# Side-chain changes in a nanobody against a bacterial methyltransferase

The target was a bacterial class I SAM-dependent methyltransferase.

Target sequence: MMAEEAALNFADFYDAELTLHNAHFRVAAAIGPFDCVLDIGCGAGQTTRDAARAAETGRAHGIDLSATMLEIARRRSAEEGLLNATFEVADAQYHVFGDAEFDLCISRFGVMFFADPAAAFANIAKAIRPGGRFIFMVWQGRDHNKWATAIHEALDLDSTGPAAASKAFSLSEPSVTSGLLETAGFTAIEFREIKEPVFYGPDPETALATILTFENVKNALERPATTAEIRARLLDMLEAHQTPHGIQFDSRAWLITGRRYGDSPLRVR

Starting nanobody, numbered sequentially along the chain: QVQLVESGGGLVQPGRSLRLSCAASGYIDSLYHWAWYRQAPGKQRELVASIRSDGDGRYADSVKGRFTISRDNGKNTVYLQMNSLKPEDTAVYYCNVGSPAYWGQGTQVTVSS

Folding the sequences together gives this model.
């Protein structure tokens, strides 16, 4: 019961947090009615459902590590009547996809956490048909993302410590990401900057409740002698970011597109 | 605000060919797909063919091998070459672009002996 309630809160949080980013993501994905779409790190399935709606005679398949989030994704897809949306617990690094099974692959902030990114991107490339697309969004550097720096400062963490090396920002440098994609067999690689705020909640207390579930915050609060002080600093920080539209932070992301190297698109299917 | 205009419909005998055109009167993002749908009297609208930004064409099973979709980005136009027409192909054919969708008003195709 509490685990399901927490997962529902996360699902609602991410949908709201990334509303503006998702608008850009949907346009760039440009999913057509026959498309067969793989969605990596799909969470509660917002992007998978968007893809399934667009691919009216195709399908969308979402994968994620969280069985709890995927149960929400299945339920929300069923409530909407999306019979062509499916979900599976899987790690894209290790999962055995059918060769060239998908016309394109999408991932909204879902490819930054692989243990071996080179192996993961190679596996993803094999799943995409020749000439098919890979469209994904990742964060730019931590210093460009106020939601990260504000939390880090409130936790009083060393900017050069383990939190600074967070995997959330591991694909922030275009040359690193381009290298991984090229090695995996992608071409026509393009980066587009996304400058949209993230939404953390309608008020400081709601935003605080969400932030307290983050791994780095939970780790900082394992020190009981400082828990009240850290909580107070987080609340003060959130109050400083309150706007008429709620708690918002500047963010910077990359919207990245690439094509799996392969045959000319002139062939009829 | 984009308007799509279909043309090329008409009355033809079974086994003959027609070429439909659809031209857009405004900007269409090159990433958007173009599609042809059709609706026969008393039936639901059905997807016939779609073409993606990379030129990859896809087809409903009922028209595979007979119909070919193509696009000319320079003319902001999509085409549907319809060969070996059958009476079952009789319908109003509609052009569609993108999501959210832009729709044409349709062009009638009638296949009758």
């Amino acid at each position: 019961m509490m685990a399901e309630e927490a997962a529902l809160n996360f699902a609602d949080f991410y949908d709201a947090e990334l509303t503006l980013h998702n608008a850009h993501f949907r346009v760039a994905a440009a999913i057509g009615p026959f498309d067969c779409v793989l969605d990596i790190g799909c969470g509660a399935g917002q992007t998978t459902r968007d893809a399934a709606r667009a691919a009216e005679t195709g399908r969308a398949h979402g994968i994620d590590l969280s069985a709890t989030m995927l149960e929400i994704a299945r339920r929300r897809s069923a409530e909407e009547g999306l019979l062509n949306a499916t979900f599976e617990v899987a790690d894209a690094q290790y999962h055995v996809f059918g060769d060239a099974e998908f016309d394109l692959c999408i991932s909204r902030f879902g490819v930054m956490f692989f243990a071996d990114p080179a192996a993961a991107f190679a596996n993803i490339a094999k799943a995409i048909r020749p000439g098919g697309r890979f469209i994904f969004m990742v964060w730019q550097g931590r210093d460009h993302n106020k939601w990260a720096t504000a939390i880090h400062e409130a936790l009083d963490l060393d900017s050069t410590g383990p939190a600074a090396a967070s995997k959330a920002f591991s694909l922030s440098e275009p040359s690193v990401t381009s290298g991984l994609l090229e090695t995996a067999g992608f071409t026509a690689i393009e980066f587009r900057e996304i400058k949209e705020p993230v939404f953390y909640g309608p008020d400081p207390e709601t935003a605080l409740a969400t932030i307290l579930t983050f791994e780095n915050v939970k780790n900082a609060l394992e020190r009981p002698a400082t828990t009240a002080e850290i909580r107070a600093r987080l609340l003060d920080m959130l109050e400083a970011h309150q706007t008429p539209h709620g708690i918002q932070f500047d963010s910077r992301a990359w919207l990245i597109t690439g094509r799996r190297y392969g045959d000319s698109p002139l062939r009829v299917r | 605000q984009v308007q799509l205009v279909e043309s090329g419909g008409g009355l033809v005998q079974p086994g003959r060919s027609l070429r439909l055109s659809c031209a857009a009167s405004g900007y269409i993002d090159s990433l958007y797909h173009w599609a042809w749908y059709r609706q026969a009297p008393g039936k639901q609208r059905e997807l016939v063919a779609s073409i993606r930004s990379d030129g990859d064409g896809r087809y409903a099973d009922s028209v595979k091998g007979r119909f070919t979709i193509s696009r000319d980005n320079g003319k902001n136009t999509v085409y549907l070459q319809m060969n070996s027409l059958k009476p079952e192909d009789t319908a109003v054919y509609y052009c569609n672009v993108g999501s959210p969708a832009y729709w044409g008003q349709g062009t009638q195709v009638t296949v009758s002996s």

Nothing was measured: all structures and effects on binding were predicted by a model.

## 1. Position 32

The binder change p.Tyr32Lys, in CDR1, was predicted to bind far more weakly than the starting design, which remained the incumbent. Tyr32 had only grazed Val27, on a target helix, and the lysine variant could not be placed reliably on the target. A charged side chain may have been a poor neighbour for valine, although so light a contact hardly explained so large a loss.

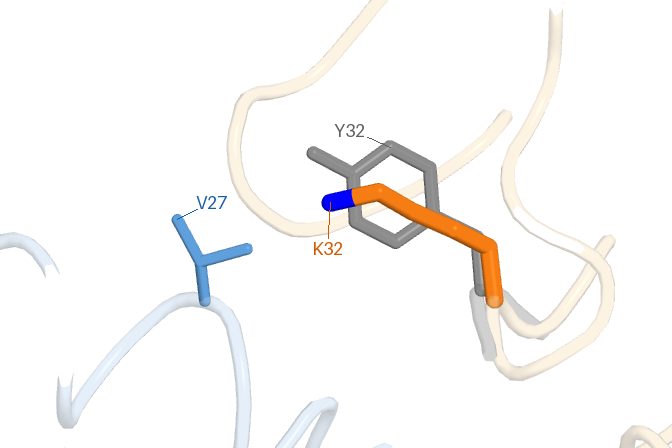
Binder change p.Tyr32Lys beside target Val27, with the old side chain in gray, the new one in orange and target residues in blue. These views use one predicted model apiece and draw its polar contacts as dashes; the text follows the consensus of the predictions, so the two can differ.

## 2. Positions 54, 57 and 58

The CDR2 variant p.Asp54Tyr/p.Gly57Asn/p.Arg58Lys ranked far lower than the incumbent and was dropped. Binder Asp54 had formed a salt bridge with target Arg129, while Gly57 had no consistent partner. Binder Arg58 had rested on target Phe34 and Arg269 and paired with Asp103. No dependable pose emerged. Tyrosine removed a negative charge and lysine lacked arginine's broad guanidinium group, but their effects could not be separated from that of asparagine.

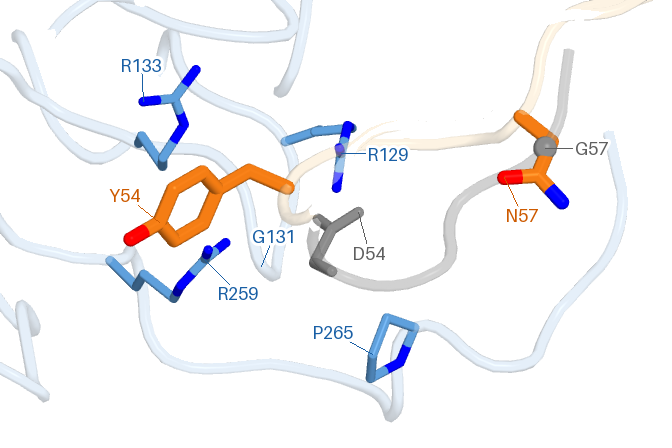
Changes p.Asp54Tyr/p.Gly57Asn, with the variant overlaid on the earlier pose, near target Arg129, Arg133 and Arg259.

## 3. Position 54

On its own, p.Asp54Ser underperformed in silico and was not retained. Serine could not reproduce the salt bridge to target Arg129, and the binding mode became uncertain. Both replacements of binder Asp54 had removed its charge, suggesting that this arginine-rich part of the target favored an acid.

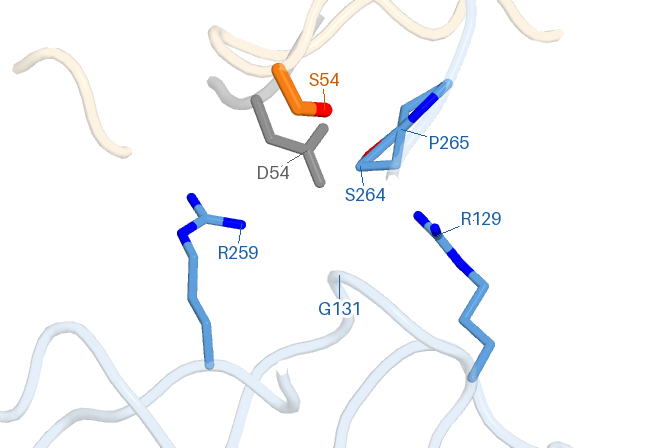
Change p.Asp54Ser near target Arg129 and Arg259.

## 4. Position 55

The CDR2 change p.Gly55Asp was predicted to bind more tightly, and this variant became the incumbent. Glycine had made no lasting contact, whereas aspartate formed a salt bridge with target Arg129. Meanwhile, binder Arg52 gave up its bridges to target Asp35 and Asp103 and settled against Arg133, also close to Arg259. The added acid plausibly offset enough local positive charge to outweigh that apparently unfavorable exchange.

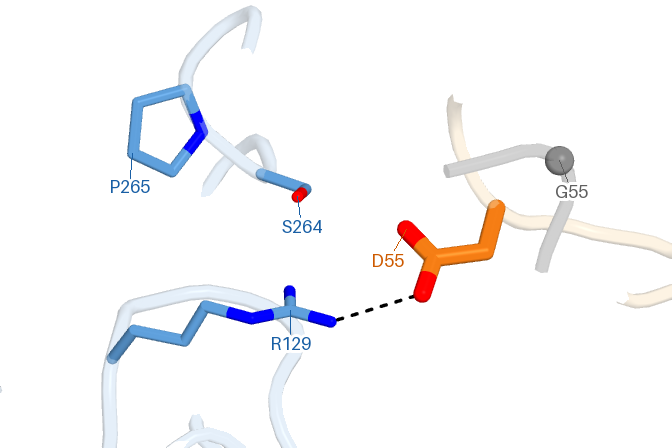
Change p.Gly55Asp with target Arg129, Ser264 and Pro265.

## 5. Position 59

With p.Tyr59Thr, in CDR2, the ranking was about the same, and the incumbent stayed. Binder Tyr59 had lain against target Arg269, while the smaller threonine merely brushed Phe34. Aromatic rings often pack well against arginine, but this pairing appeared to contribute little.

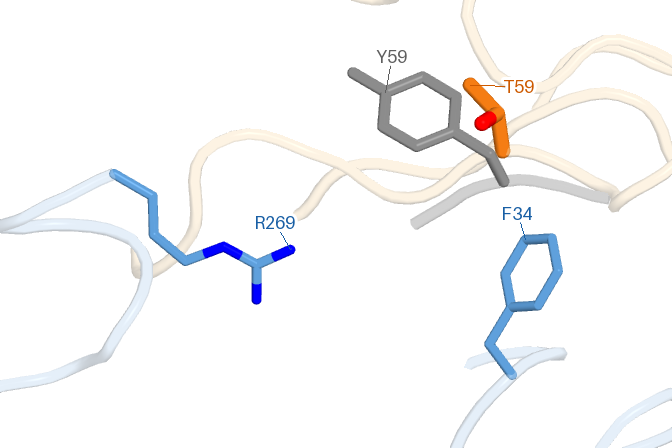
Change p.Tyr59Thr near target Phe34 and Arg269.

## 6. Position 59

The variant p.Tyr59Phe was expected to be about as strong a binder as the incumbent and was not adopted. Phenylalanine kept the ring without its hydroxyl and only skimmed target Phe34 and Arg269. Binder Arg52 left target Arg133 and regained its bridge to Asp35, while binder Leu47 lost its packing on target Thr57. Neither ring nor hydroxyl seemed essential at position 59.

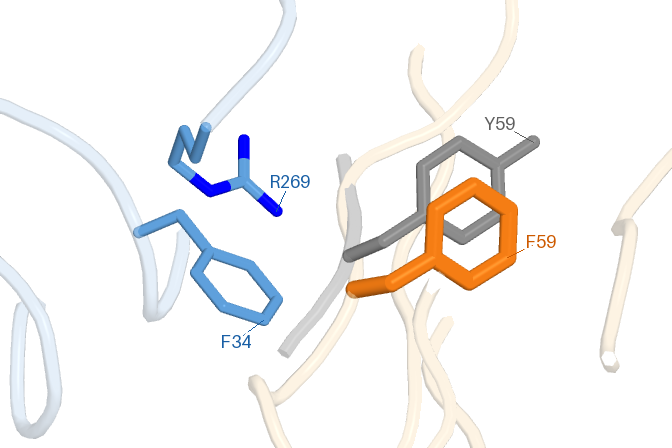
Change p.Tyr59Phe near target Phe34 and Arg269.

## 7. Position 58

The change p.Arg58Gly was predicted to destabilize the complex and was discarded. Binder Arg58 had both packed on target Phe34 and paired with Asp103, while glycine kept only a faint contact with Phe34. The binder's Asp55 also lost its bridge to target Arg129.

New contacts appeared: binder Arg52 reached target Asp35 and the Ala30 backbone, and binder Asp54 packed on target Arg259. These apparently did not compensate for a side chain that offered both a packing surface and a positive charge.

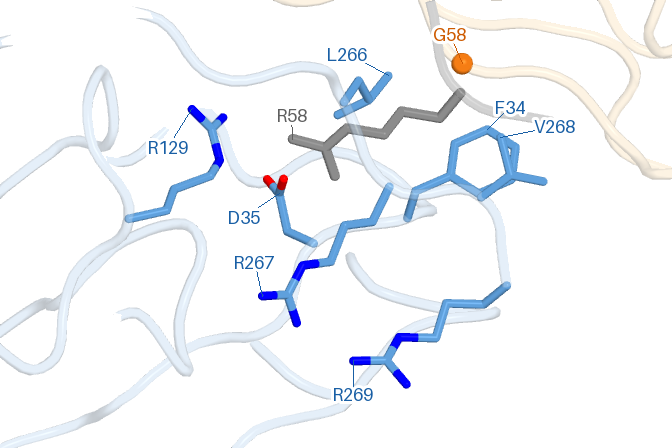
Change p.Arg58Gly among target Phe34, Asp35, Arg129 and Arg269.

## 8. Position 50

The CDR2 variant p.Ser50Tyr ranked far lower, leaving the incumbent in place. Binder Ser50 had fitted against Pro33 and Phe34 in a target loop, and with tyrosine no convincing complex was modelled. Although a ring might suit such nonpolar partners chemically, there was probably no room for one.

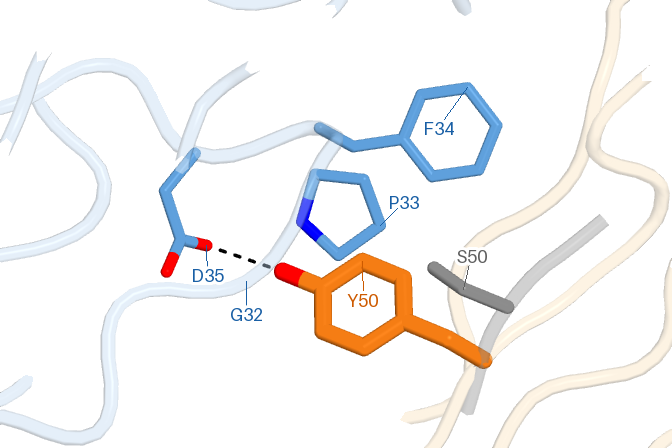
Change p.Ser50Tyr against the target loop from Gly32 to Asp35.

## 9. Positions 33, 50 and 59

The combination p.His33Leu/p.Ser50Trp/p.Tyr59Asp was expected to be a much weaker binder and was set aside. In the incumbent, CDR1 His33 had hydrogen-bonded to the backbone of target Ala30 and packed on Gly32 and Pro33. Binder Ser50 had contacted target Pro33 and Phe34, and Tyr59 had contacted target Arg269. The variant had no well-defined pose. Crowding by tryptophan would agree with the tyrosine result at position 50, but the other changes could also have contributed.

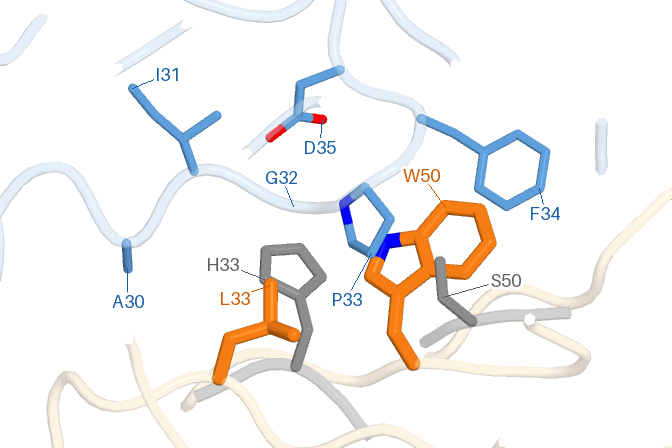
Changes p.His33Leu/p.Ser50Trp along target Ala30 to Asp35.

## 10. Positions 52, 55 and 58

The variant p.Arg52Tyr/p.Asp55Leu/p.Arg58Tyr underperformed badly in silico and was not carried forward. It removed binder Arg52 from beside target Arg133 and Arg259, along with the charges through which binder Asp55 and Arg58 had paired with target Arg129 and Asp103. Its placement was unresolved. Any relief of repulsion at position 52 may have been outweighed by the lost salt bridges, though no single change could be blamed.

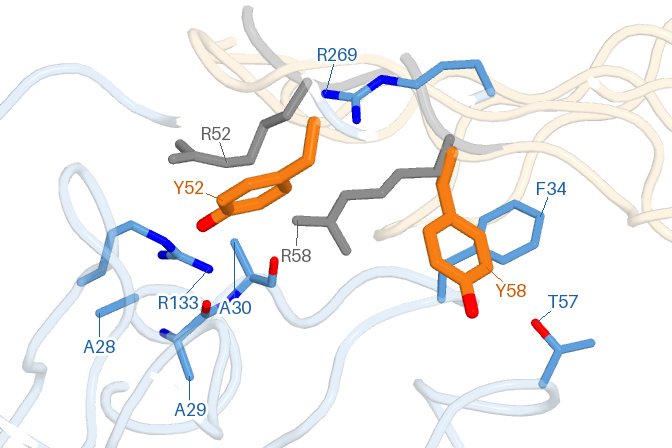
Changes p.Arg52Tyr/p.Arg58Tyr, with the variant overlaid on the earlier pose, near target Ala30, Phe34, Arg133 and Arg269.

## 11. Positions 33, 59 and 99

The combination p.His33Asn/p.Tyr59His/p.Ser99Gln was predicted to stabilize the complex and became the new incumbent. Binder Asn33 kept histidine's hydrogen bond to the target Ala30 backbone and added one to the Ile31 backbone. It still packed on Gly32 but no longer on Pro33.

Binder His59 traded tyrosine's packing on target Arg269 for a light touch on Phe34. In CDR3, Gln99 just reached target Ala54, where serine had made no regular contact, and binder Asp56 now packed on target Arg267. The amide's fit to exposed backbone was a possible cause of the gain, but the changes were not tested separately.

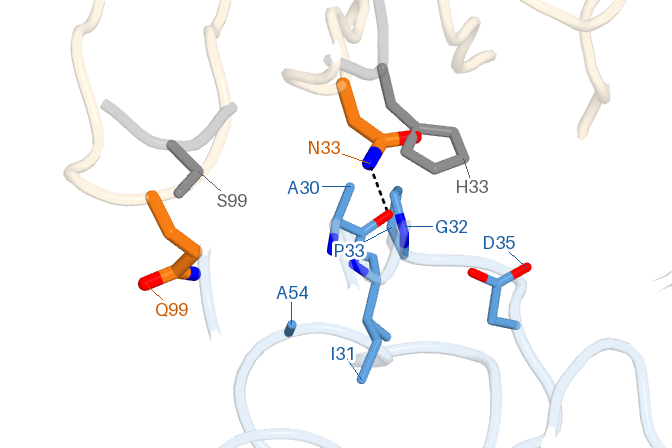
Changes p.His33Asn/p.Ser99Gln with target Ala30, Ile31, Gly32 and Ala54.

## 12. Position 56

The CDR2 change p.Asp56Glu left predicted binding essentially unchanged, so the incumbent was kept. Binder Asp56 had packed on target Arg267 and formed a salt bridge with it, whereas the longer glutamate found no stable partner. Binder Asn33 also lost its hydrogen bond to target Ile31. Neither interaction therefore seemed to matter much.

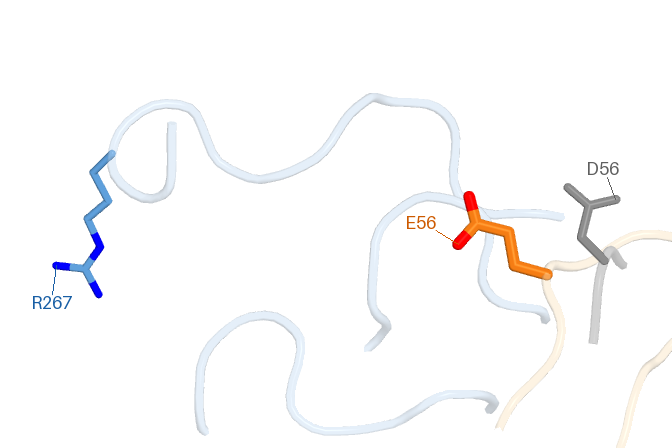
Change p.Asp56Glu beside target Arg267.

## 13. Position 33

The variant p.Asn33Val outperformed the incumbent in silico and replaced it. Valine gave up asparagine's hydrogen bonds to the target backbone and instead packed on target Ala30 as well as Gly32. Nearby, binder Leu31 gained packing on target Val27. Buried polar groups must repay the cost of shedding water, so a compact nonpolar side chain may have suited this surface better.

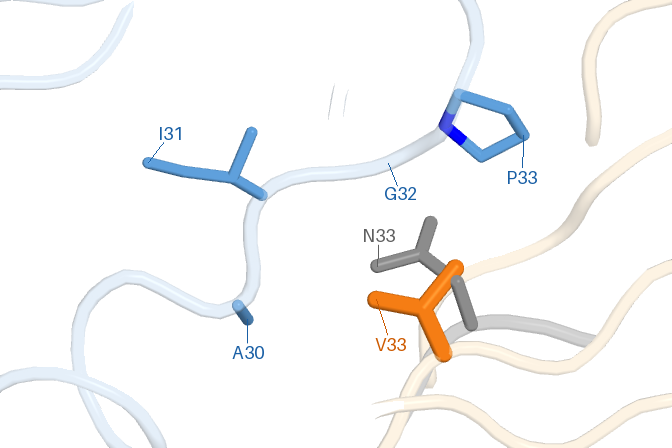
Change p.Asn33Val against target Ala30 to Pro33.

## 14. Positions 31, 33 and 58

The variant p.Leu31Val/p.Val33Thr/p.Arg58Ser was predicted to bind much more weakly and was rejected. It shortened the binder side chain resting on target Val27 and put a hydroxyl into the one facing Ala30 and Gly32. It also removed binder Arg58, which by then packed on target Phe34 and bridged both Asp35 and Asp103. No reliable pose remained. Losing arginine had already been costly alone, but the CDR1 changes may have added to the damage.

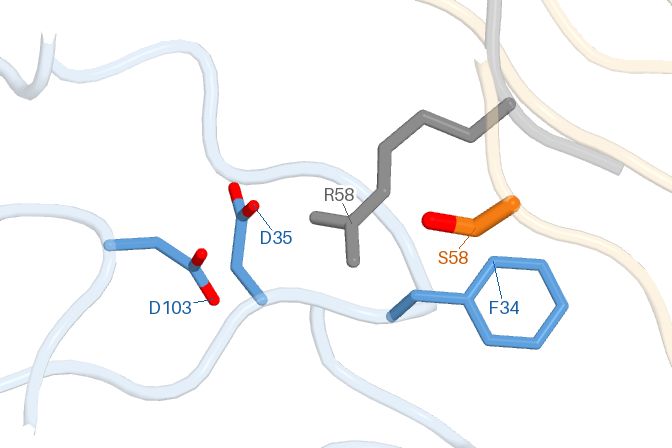
Change p.Arg58Ser near target Phe34, Asp35 and Asp103.

## 15. Positions 31, 52 and 58

The combination p.Leu31Gln/p.Arg52Leu/p.Arg58Lys ranked far below the incumbent, which was retained. Glutamine made the binder's contact point for target Val27 polar, and leucine replaced the arginine that had packed on target Arg133. Lysine preserved the charge that had engaged target Asp35 and Asp103, yet the model could not settle on a binding mode. Keeping that charge was not enough in this combination, although lysine was never tested alone.

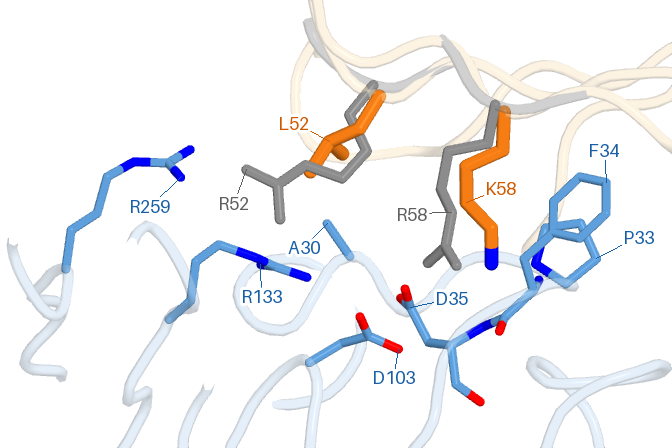
Changes p.Arg52Leu/p.Arg58Lys, with the variant overlaid on the earlier pose, near target Phe34, Asp35, Asp103 and Arg133.

## What the predictions favored

The best design was variant 13, carrying p.His33Val/p.Gly55Asp/p.Tyr59His/p.Ser99Gln relative to the start. It ranked far higher than the starting nanobody, and its interface was modelled with confidence.

Final sequence: QVQLVESGGGLVQPGRSLRLSCAASGYIDSLYVWAWYRQAPGKQRELVASIRSDDDGRHADSVKGRFTISRDNGKNTVYLQMNSLKPEDTAVYYCNVGQPAYWGQGTQVTVSS

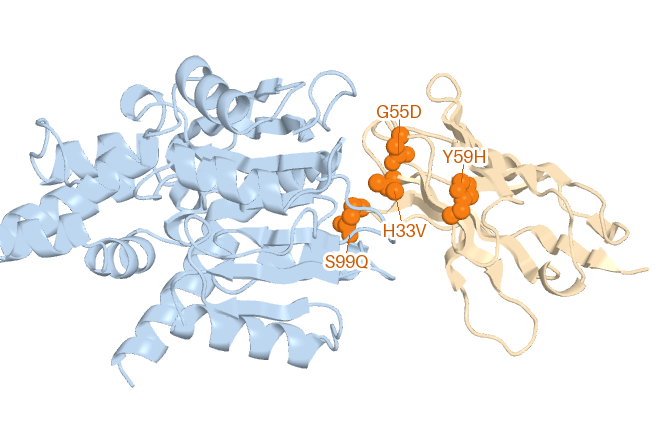
The final complex, with the target in pale blue, the binder in pale orange and side chains differing from the start as orange spheres.

The predictions favored close packing along the target's Val27 and its Ala30 to Phe34 loop. Binder Leu31 and Tyr32 covered Val27, while compact, nonpolar Val33 met Ala30 and Gly32. Small Ser50 and framework Leu47 lay against target Pro33 and Phe34.

Around this patch, the predictions favored complementary charges. Binder Arg58 packed on target Phe34 and bridged Asp35 and Asp103, and every variant replacing it ranked lower. Acids at binder positions 54 and 55 suited the target's arginines. Asp54 ended up paired with Arg259, though the bridge from Asp55 to Arg129 did not persist in the final model.

Other contacts were less well tested. Framework Tyr37 and Arg45 engaged target Glu56, binder Gln99 hydrogen-bonded to target Arg26, and binder Arg52 packed on target Arg133 despite their like charges. Positions 56 and 59 tolerated the single changes tried.

The predictions argued against bulky rings at binder position 50, lysine at 32, and giving up either the acid at 54 or the arginine at 58.